User: A phenylalanine flanked by leucines and acidic residues marks this helical site on an Hpt domain protein from Acaryochloris. I have the target and a minibinder to start from.

Target: MNSWPSITPISIDRTLLHEYSDGDRNFEQELLHLFVDDTQQHLANLKAAISDQNFDIATREAHHIKGASAHVGAVAMFAIAAEIETLIKQKSTSPSLPLLSQLETAYQDVIGMTEQWDQESTTLS

Starting binder: MSKKEKIIRYFLKLAIIYRKVKKRKKKAGKKGAKYLEPLLEYIKEVMKEKIEEFEELFGDEEDDDIDLKDEFDAVVN

Folding the sequences together gives this model.
């Protein structure tokens, strides 16, 4: 039973980051910023590859975003990227366009959460 | 800041993060080390991508002050 797309509203699972960081807040923020910066380029590459129907590049980019999302606990992005990767492997670009839009929205949610986290750290410090 | 400097700065930031994760892996128990290994591989992949981008854009320039491949080897070894 796949419960992620229908039940998981959170952008980042902070429990995973805390486990990696042993509570080191600056380290958690560094990992999130790495993910946000890295994903900006790969998301742009994925969009271009889908538009160009370059399936090899699109598969690679979707796979990268899926893996990166898993490492930082971006559960919504992980699920969406995994579904896009599956569709692209079937050489099916038209059904992937609504998911690409959802992925972009989930990415913006992660950016917003990262910015909120930065503000909370400044205020509490 | 030039695009060349931006790529170099970003690569060096990745190197710092890689070293931090590597230290945490050494301190972690067996379970924690297992989860940190994929994170190291992820950061290494991003570092390699920046090396490729740098060489594609600036590989013909002989006035480079830093060798990103040498820095990569120093960091991951």
């Amino acid at each position: 039973m796949n419960s992620w797309p229908s039940i998981t509203p959170i952008s980042i699972d902070r429990t995973l980051l805390h486990e990696y960081s042993d509570g080191d807040r600056n380290f958690e923020q560094e990992l999130l910023h790495l993910f946000v910066d890295d994903t900006q380029q790969h998301l742009a590459n994925l969009k271009a590859a889908i538009s160009d129907q370059n399936f090899d590049i699109a598969t690679r980019e979707a796979h990268h975003i899926k893996g990166a999302s898993a490492h930082v606990g971006a559960v919504a992005m992980f699920a969406i990227a995994a579904e896009i990767e599956t569709l692209i492997k079937q050489k099916s670009t038209s059904p992937s366009l609504p998911l690409l839009s959802q992925l972009e929205t989930a990415y913006q949610d992660v950016i917003g959460m990262t910015e909120q986290w930065d503000q909370e750290s400044t205020t509490l410090s | 800041m030039s695009k060349k400097e931006k790529i170099i700065r970003y690569f060096l930031k990745l190197a710092i993060i890689y070293r931090k994760v590597k230290k945490r892996k050494k301190k972690a128990g067996k379970k924690g080390a297992k989860y940190l290994e994929p994170l190291l591989e992820y950061i290494k992949e991003v570092m390699k991508e920046k090396i490729e981008e740098f060489e594609e854009l600036f590989g013909d320039e002989e006035d480079d002050d830093i060798d990103l491949k040498d820095e990569f080897d120093a960091v991951v070894n």

What kind of evidence are we working with?

Advisor: Every structure and binding outcome here comes from computer prediction, and none from an assay. In the starting model, two binder helices lie across the target's Tyr20, Phe27, Leu31 and Leu34, with polar contacts around the edges.

User: Val21, in the binder's first helix, rests against the target's Phe27. How does Val21Tyr stack up against the starting design?

Advisor: Behind it in predicted binding. The model cannot place this design with confidence, so there are no new contacts to interpret. A tyrosine ring may be too large for the space beside Phe27.

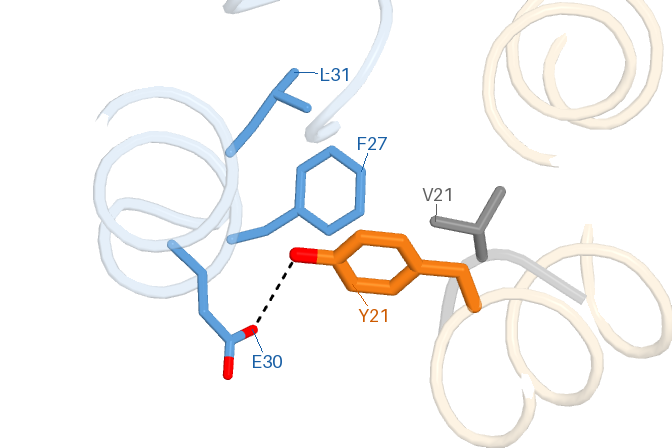
Val21Tyr near the target's Phe27, Glu30 and Leu31, with the old side chain gray, the new one orange and target residues blue. Each close-up shows one of several predicted models, with close polar atoms joined by dashes; a bond that most other predictions lack is treated as absent in the text.

User: Binder Lys20, one residue earlier, lies against the target's Phe27 and forms a salt bridge with its Glu30. True or false: Lys20Tyr would favor binding.

Advisor: False; it is predicted to disfavor binding. The tyrosine still touches Phe27 and hydrogen-bonds to target Asp24, but the Glu30 bridge goes, as do those from binder Lys13 and Arg24. Losing charge pairs on such an acidic surface probably outweighs the gain.

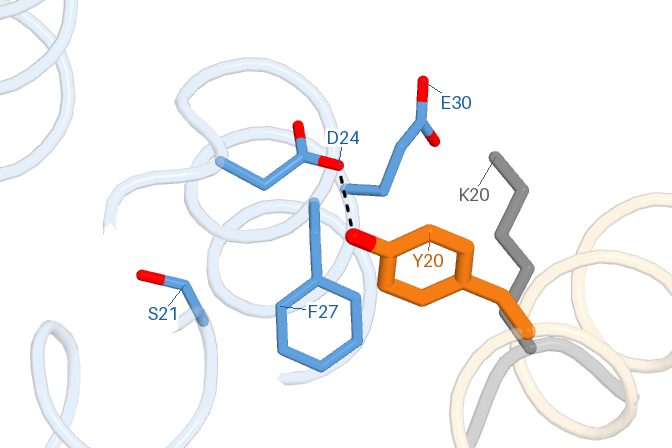
Lys20Tyr with the target's Ser21, Asp24, Phe27 and Glu30.

User: Leu39, in the binder's second helix, contacts the target's Leu31. Does Leu39His lose or gain affinity?

Advisor: It loses predicted affinity, and no reliable arrangement of the complex emerges. A polar ring is plausibly a poor substitute for leucine against a hydrophobic partner.

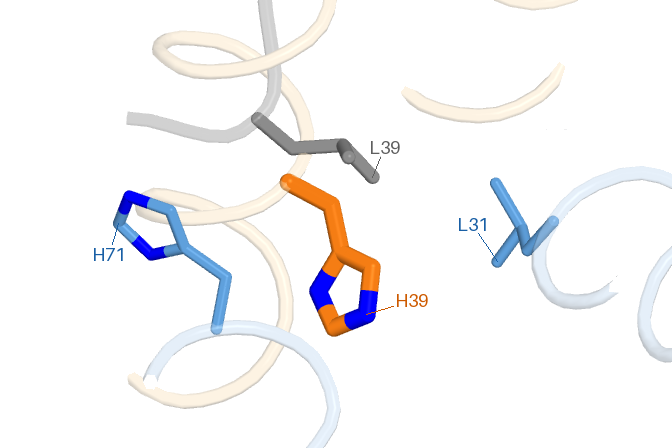
Leu39His beside the target's Leu31 and His71.

User: Next to it, binder Pro38 only grazes the target's His71. Where does Pro38Gly stand against the starting design?

Advisor: Ahead of it in the prediction, so it becomes the best design so far. The glycine's backbone hydrogen-bonds to His71. Removing the proline ring frees a backbone NH and may let the helix settle closer to the target.

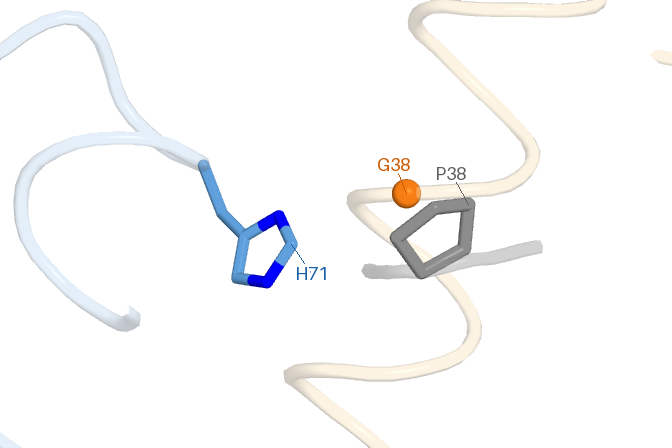
Pro38Gly beside the target's His71.

User: Binder Arg24 touches the target's Ser21 and Phe27 and pairs with its Asp24. In the second helix, Gly32 has no steady contact, and Tyr35 lies on target Leu16, Glu19 and Tyr20. True or false: Arg24Asn + Gly32Val + Tyr35Lys would improve on the best design so far.

Advisor: True, by the prediction, and all three carry forward. Asn24 hydrogen-bonds to the backbone of target Tyr20, Val32 rests on Glu19, and Lys35 forms a salt bridge with that glutamate. Binder Lys27 also pairs with target Asp22. A better match to this acidic edge may explain the gain, though no one mutation can be credited.

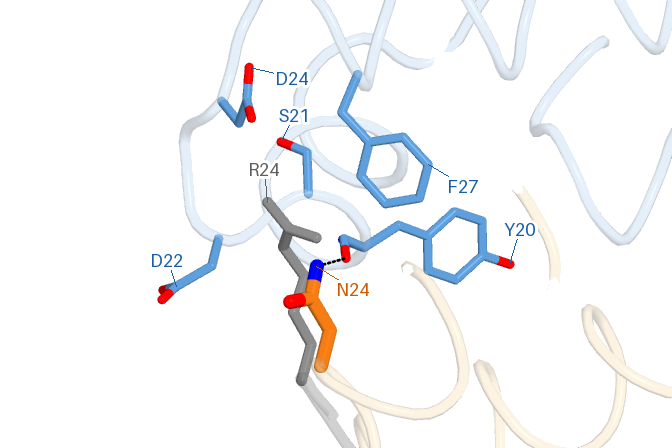
Arg24Asn with the target's Tyr20, Ser21, Asp22, Asp24 and Phe27.

User: Binder Ile17, in the first helix, touches the target's Phe27, Glu30 and Leu34. Lys20 pairs with Glu30, and Gly38 now just brushes His71. Does Ile17Met + Lys20Tyr + Gly38Gln lose or gain affinity?

Advisor: It loses a great deal of predicted affinity. Met17 additionally reaches Leu31 and Gln38 leans on His71, but the tyrosine again trades the Glu30 bridge for polar contacts around target Asp24. The binder's Lys27 and Val32 also lose their partners. Lys20Tyr is unfavorable alone, so it probably contributes here.

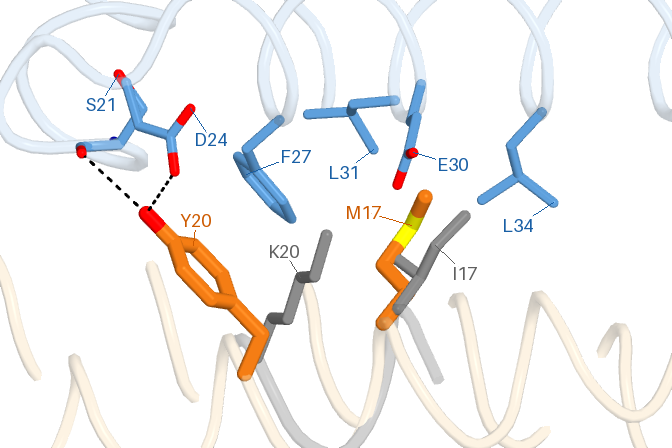
Ile17Met and Lys20Tyr with the target's Ser21, Asp24, Phe27, Glu30, Leu31 and Leu34.

User: Binder Tyr10, early in the first helix, sits against the target's Asp37, while Val32 and Lys35 both engage its Glu19. How does Tyr10His + Val32Arg + Lys35Asn compare with the best design so far?

Advisor: It falls behind in modelled binding. Arg32 bridges to target Asp22 and hydrogen-bonds to the Glu19 backbone, but His10 has no steady partner and Asn35 hardly reaches the surface. The new charge pair apparently cannot make up for two shortened side chains.

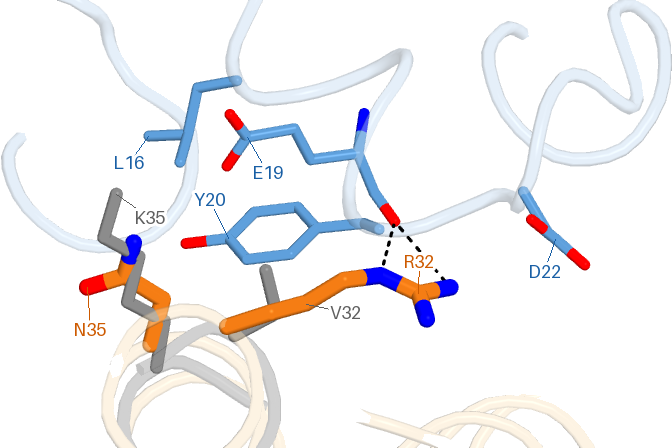
Lys35Asn and Val32Arg with the target's Leu16, Glu19, Tyr20 and Asp22.

User: Binder Asn24 bonds to the backbone of target Tyr20, Lys35 pairs with Glu19, and Gly38 skims His71. True or false: Asn24Arg + Lys35Glu + Gly38Glu would favor binding.

Advisor: False; weaker binding is expected. Arg24 pairs with target Asp22, but binder Lys27 loses its bridge to that same residue. Glu38 adds little contact, and Glu35 puts a negative charge beside Glu19. Turning attraction into repulsion is a likely part of the cost.

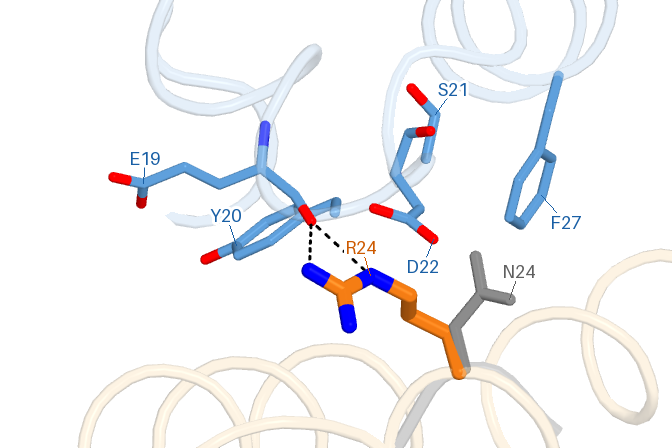
Asn24Arg with the target's Glu19, Tyr20, Ser21, Asp22 and Phe27.

User: Binder Leu14, in the first helix, contacts the target's Leu34. In the second, Lys35 holds Glu19 and Glu45 hydrogen-bonds to His64. Does affinity fall or rise with Leu14Met + Lys35Leu + Glu45Lys?

Advisor: Predicted affinity falls. Met14 and Lys45 keep their predecessors' contacts, whereas Leu35 loses the salt bridge and only skims target Leu16 and Tyr20. That makes position 35 the main suspect, although this design does not isolate it.

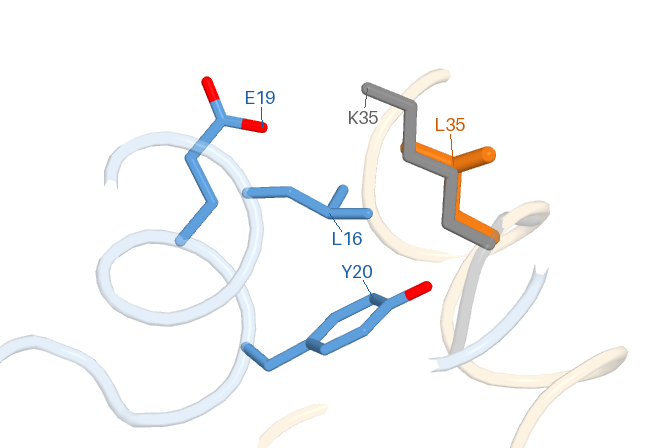
Lys35Leu with the target's Leu16, Glu19 and Tyr20.

User: Binder Val21 still rests on the target's Phe27. How does Val21Trp stack up against the best design so far?

Advisor: It is predicted to trail. The tryptophan touches Phe27, Glu30, Leu31 and Leu34 and hydrogen-bonds to Glu30. Its binder neighbors lose out, however: Ile17 leaves Leu34, Lys20 leaves Phe27, and Asn24 gives up its hydrogen bond to the target's backbone. A large ring seems to prop the first helix away, which would also fit the tyrosine result here.

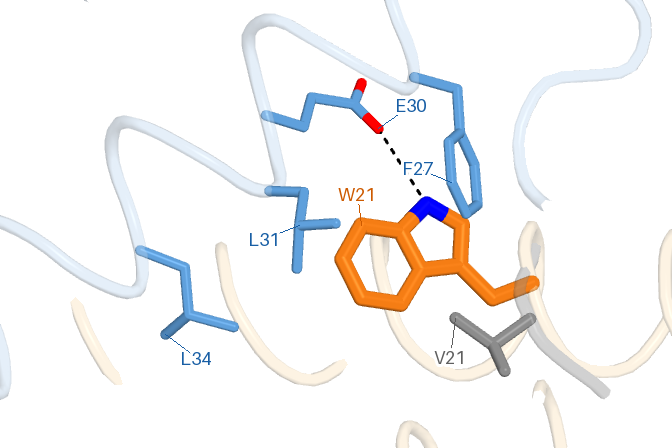
Val21Trp with the target's Phe27, Glu30, Leu31 and Leu34.

User: Along the binder's first helix, Leu14 touches the target's Leu34, Ile16 has no steady contact, and Val21 touches Phe27. True or false: Leu14Thr + Ile16Glu + Val21Ala would favor binding.

Advisor: True in the model, making this the best design so far, with all three retained. Thr14 and Ala21 keep the same partners, and Glu16 stays off the target. Elsewhere, binder Tyr10 gains Leu34, Leu39 gains His71, and Tyr42 trades Leu34 for Val72, while Lys35 slips off target Tyr20. Smaller side chains may let the helices seat better, but the individual effects are unresolved.

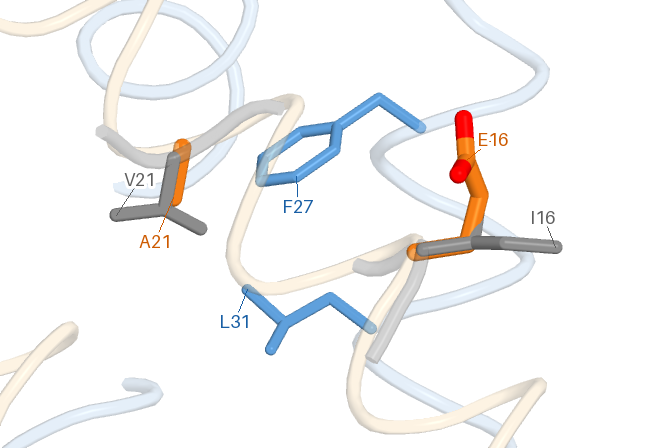
Val21Ala and Ile16Glu with the target's Phe27 and Leu31.

User: Binder Ile17 now touches the target's Glu30 and Leu34, Lys35 pairs with Glu19, and Leu39 lies among Tyr20, Leu31 and His71. Is affinity lost or gained with Ile17Phe + Lys35Glu + Leu39Asn?

Advisor: Much is lost in the prediction, and the binder docks differently. Phe17 moves among target Tyr20, Leu31 and His71, the former partners of Leu39, and also touches Leu17 and Phe27. Asn39 hydrogen-bonds to Tyr20, and Glu35 makes almost no contact. Changing two hydrophobic contacts and a charge pair together probably undermines the original fit.

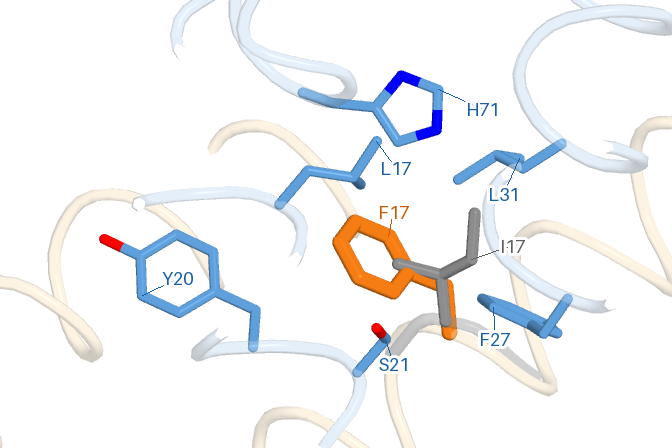
Ile17Phe with the target's Leu17, Tyr20, Ser21, Phe27, Leu31 and His71, the old binder overlaid on the new pose.

User: Binder Glu45 now makes only glancing contact with the target's His64. How does Glu45Gln measure up to the best design so far?

Advisor: Roughly level in predicted binding, so the glutamate stays. The glutamine has no steady partner, which suggests that this peripheral contact and its charge contribute little.

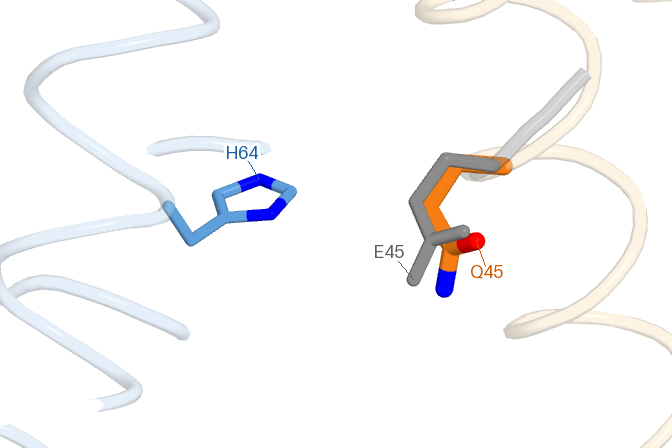
Glu45Gln near the target's His64.

User: One turn along, binder Glu49 hydrogen-bonds to the target's His42 and sits near the like charge of its Asp38. True or false: Glu49Asn would favor binding.

Advisor: False; predicted binding is essentially unaffected, and the mutation is not kept. The asparagine only brushes His42 and His64. Relief from repulsion may cancel the lost hydrogen bond, or both may be minor.

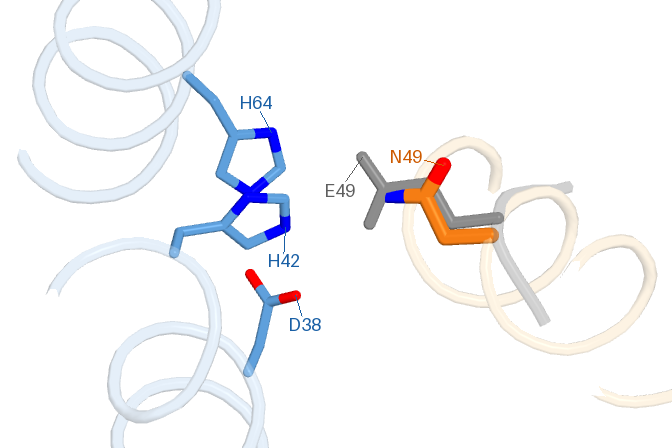
Glu49Asn with the target's Asp38, His42 and His64.

User: Binder Val46, in the same helix, rests on the target's Asp38. Does Val46Phe lose or gain affinity?

Advisor: It is expected to lose affinity. The ring keeps Asp38 and also reaches Leu34, so the contacts alone do not explain the drop. Crowding next to a charged group is one possibility.

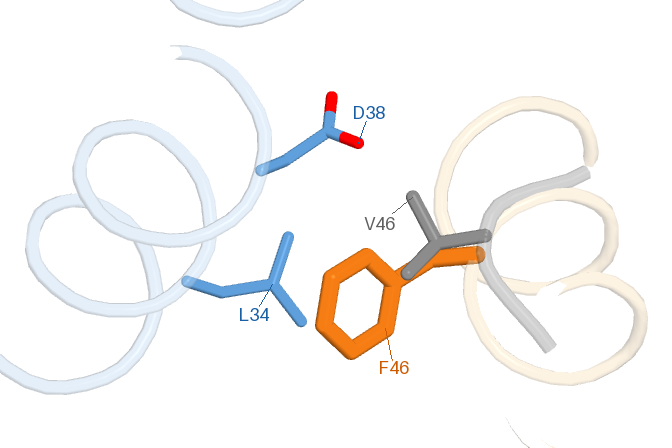
Val46Phe with the target's Leu34 and Asp38.

User: Binder Tyr42 hydrogen-bonds to the target's Asp38 and lies against Ala68, His71 and Val72. Ile17 covers Glu30 and Leu34, and Leu39 meets Tyr20, Leu31 and His71. Where does Ile17Tyr + Leu39Trp + Tyr42Arg stand against the best design so far?

Advisor: Far behind in the prediction, with no trustworthy placement of the binder. Two bulky rings and a charge at central positions could well disrupt the packing, but the blame cannot be divided among them.

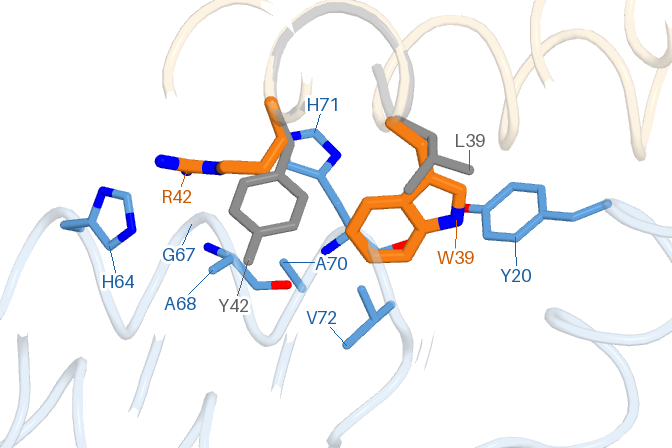
Leu39Trp and Tyr42Arg overlaid on the earlier design's pose, with the target's Tyr20, His64, Gly67, Ala68, Ala70, His71 and Val72.

User: Binder Thr14 touches the target's Leu34, Lys35 pairs with Glu19, and its neighbor Leu36 rests on Tyr20. True or false: Thr14Val + Lys35Gln + Leu36Tyr would favor binding.

Advisor: False; the model has it disfavoring binding. Val14 keeps Leu34, and Tyr36 hydrogen-bonds to the backbone at target Glu19 and Tyr20. But Gln35 cannot form the salt bridge, and binder Tyr10, Val32 and Leu39 each lose a contact. Those losses probably outweigh the new bonds.

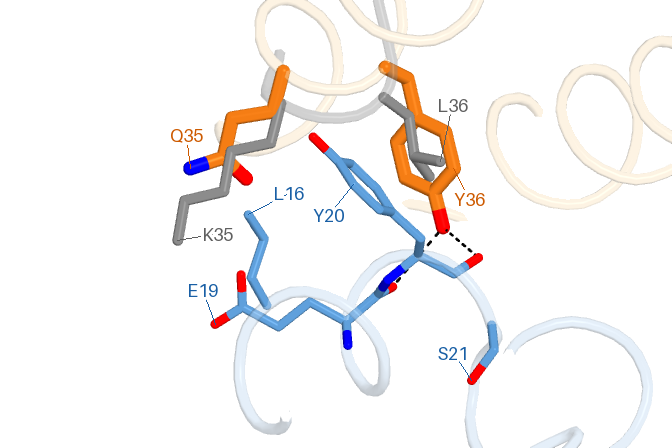
Leu36Tyr and Lys35Gln with the target's Leu16, Glu19, Tyr20 and Ser21.

User: Which design is best overall?

Advisor: The one carrying Leu14Thr + Ile16Glu + Val21Ala + Arg24Asn + Gly32Val + Tyr35Lys + Pro38Gly. It is predicted to bind far better than the starting design, and its interface is modelled with confidence.

Final binder: MSKKEKIIRYFLKTAEIYRKAKKNKKKAGKKVAKKLEGLLEYIKEVMKEKIEEFEELFGDEEDDDIDLKDEFDAVVN

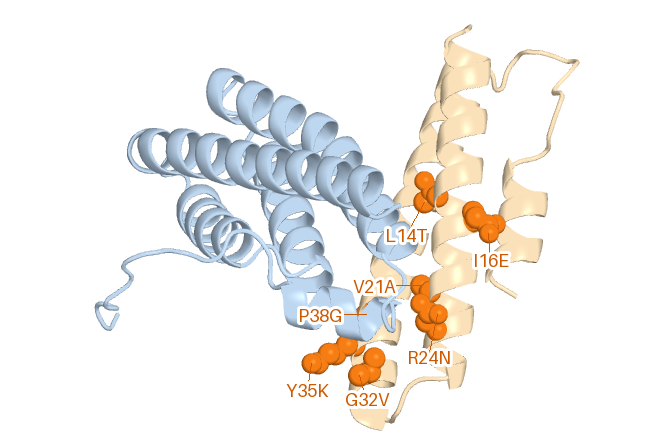
The whole final complex, with the target pale blue, the binder pale orange and side chains that differ from the start as orange spheres.

User: What does this target want from a binder?

Advisor: The predictions favor a compact, largely aliphatic center. Binder Ile17 and Ile43 cover the target's Leu34 alongside Tyr10 and Thr14, Leu36 and Leu39 meet its Tyr20, and Leu39 also reaches Leu31 and His71. Position 21 does best small against Phe27, and glycine is preferred to proline at 38. Binder Tyr42 supplies both a ring for His71 and Val72 and a hydrogen bond to Asp38, though it is never varied alone.

At the acidic rim, the predictions favor binder Lys20 facing Glu30 and Lys35 facing Glu19, with Asn24 and Val32 close by. Every design that replaces either lysine fares worse, although Lys35 only ever changes alongside other residues. Binder positions 45 and 49 tolerate a neutral amide.

The things to avoid are large rings at binder positions 21 and 46, a polar replacement for Leu39, and probably a negative charge opposite the target's Glu19. Extra contacts from one side chain are no guarantee of better predicted binding, especially when its neighbors lose theirs.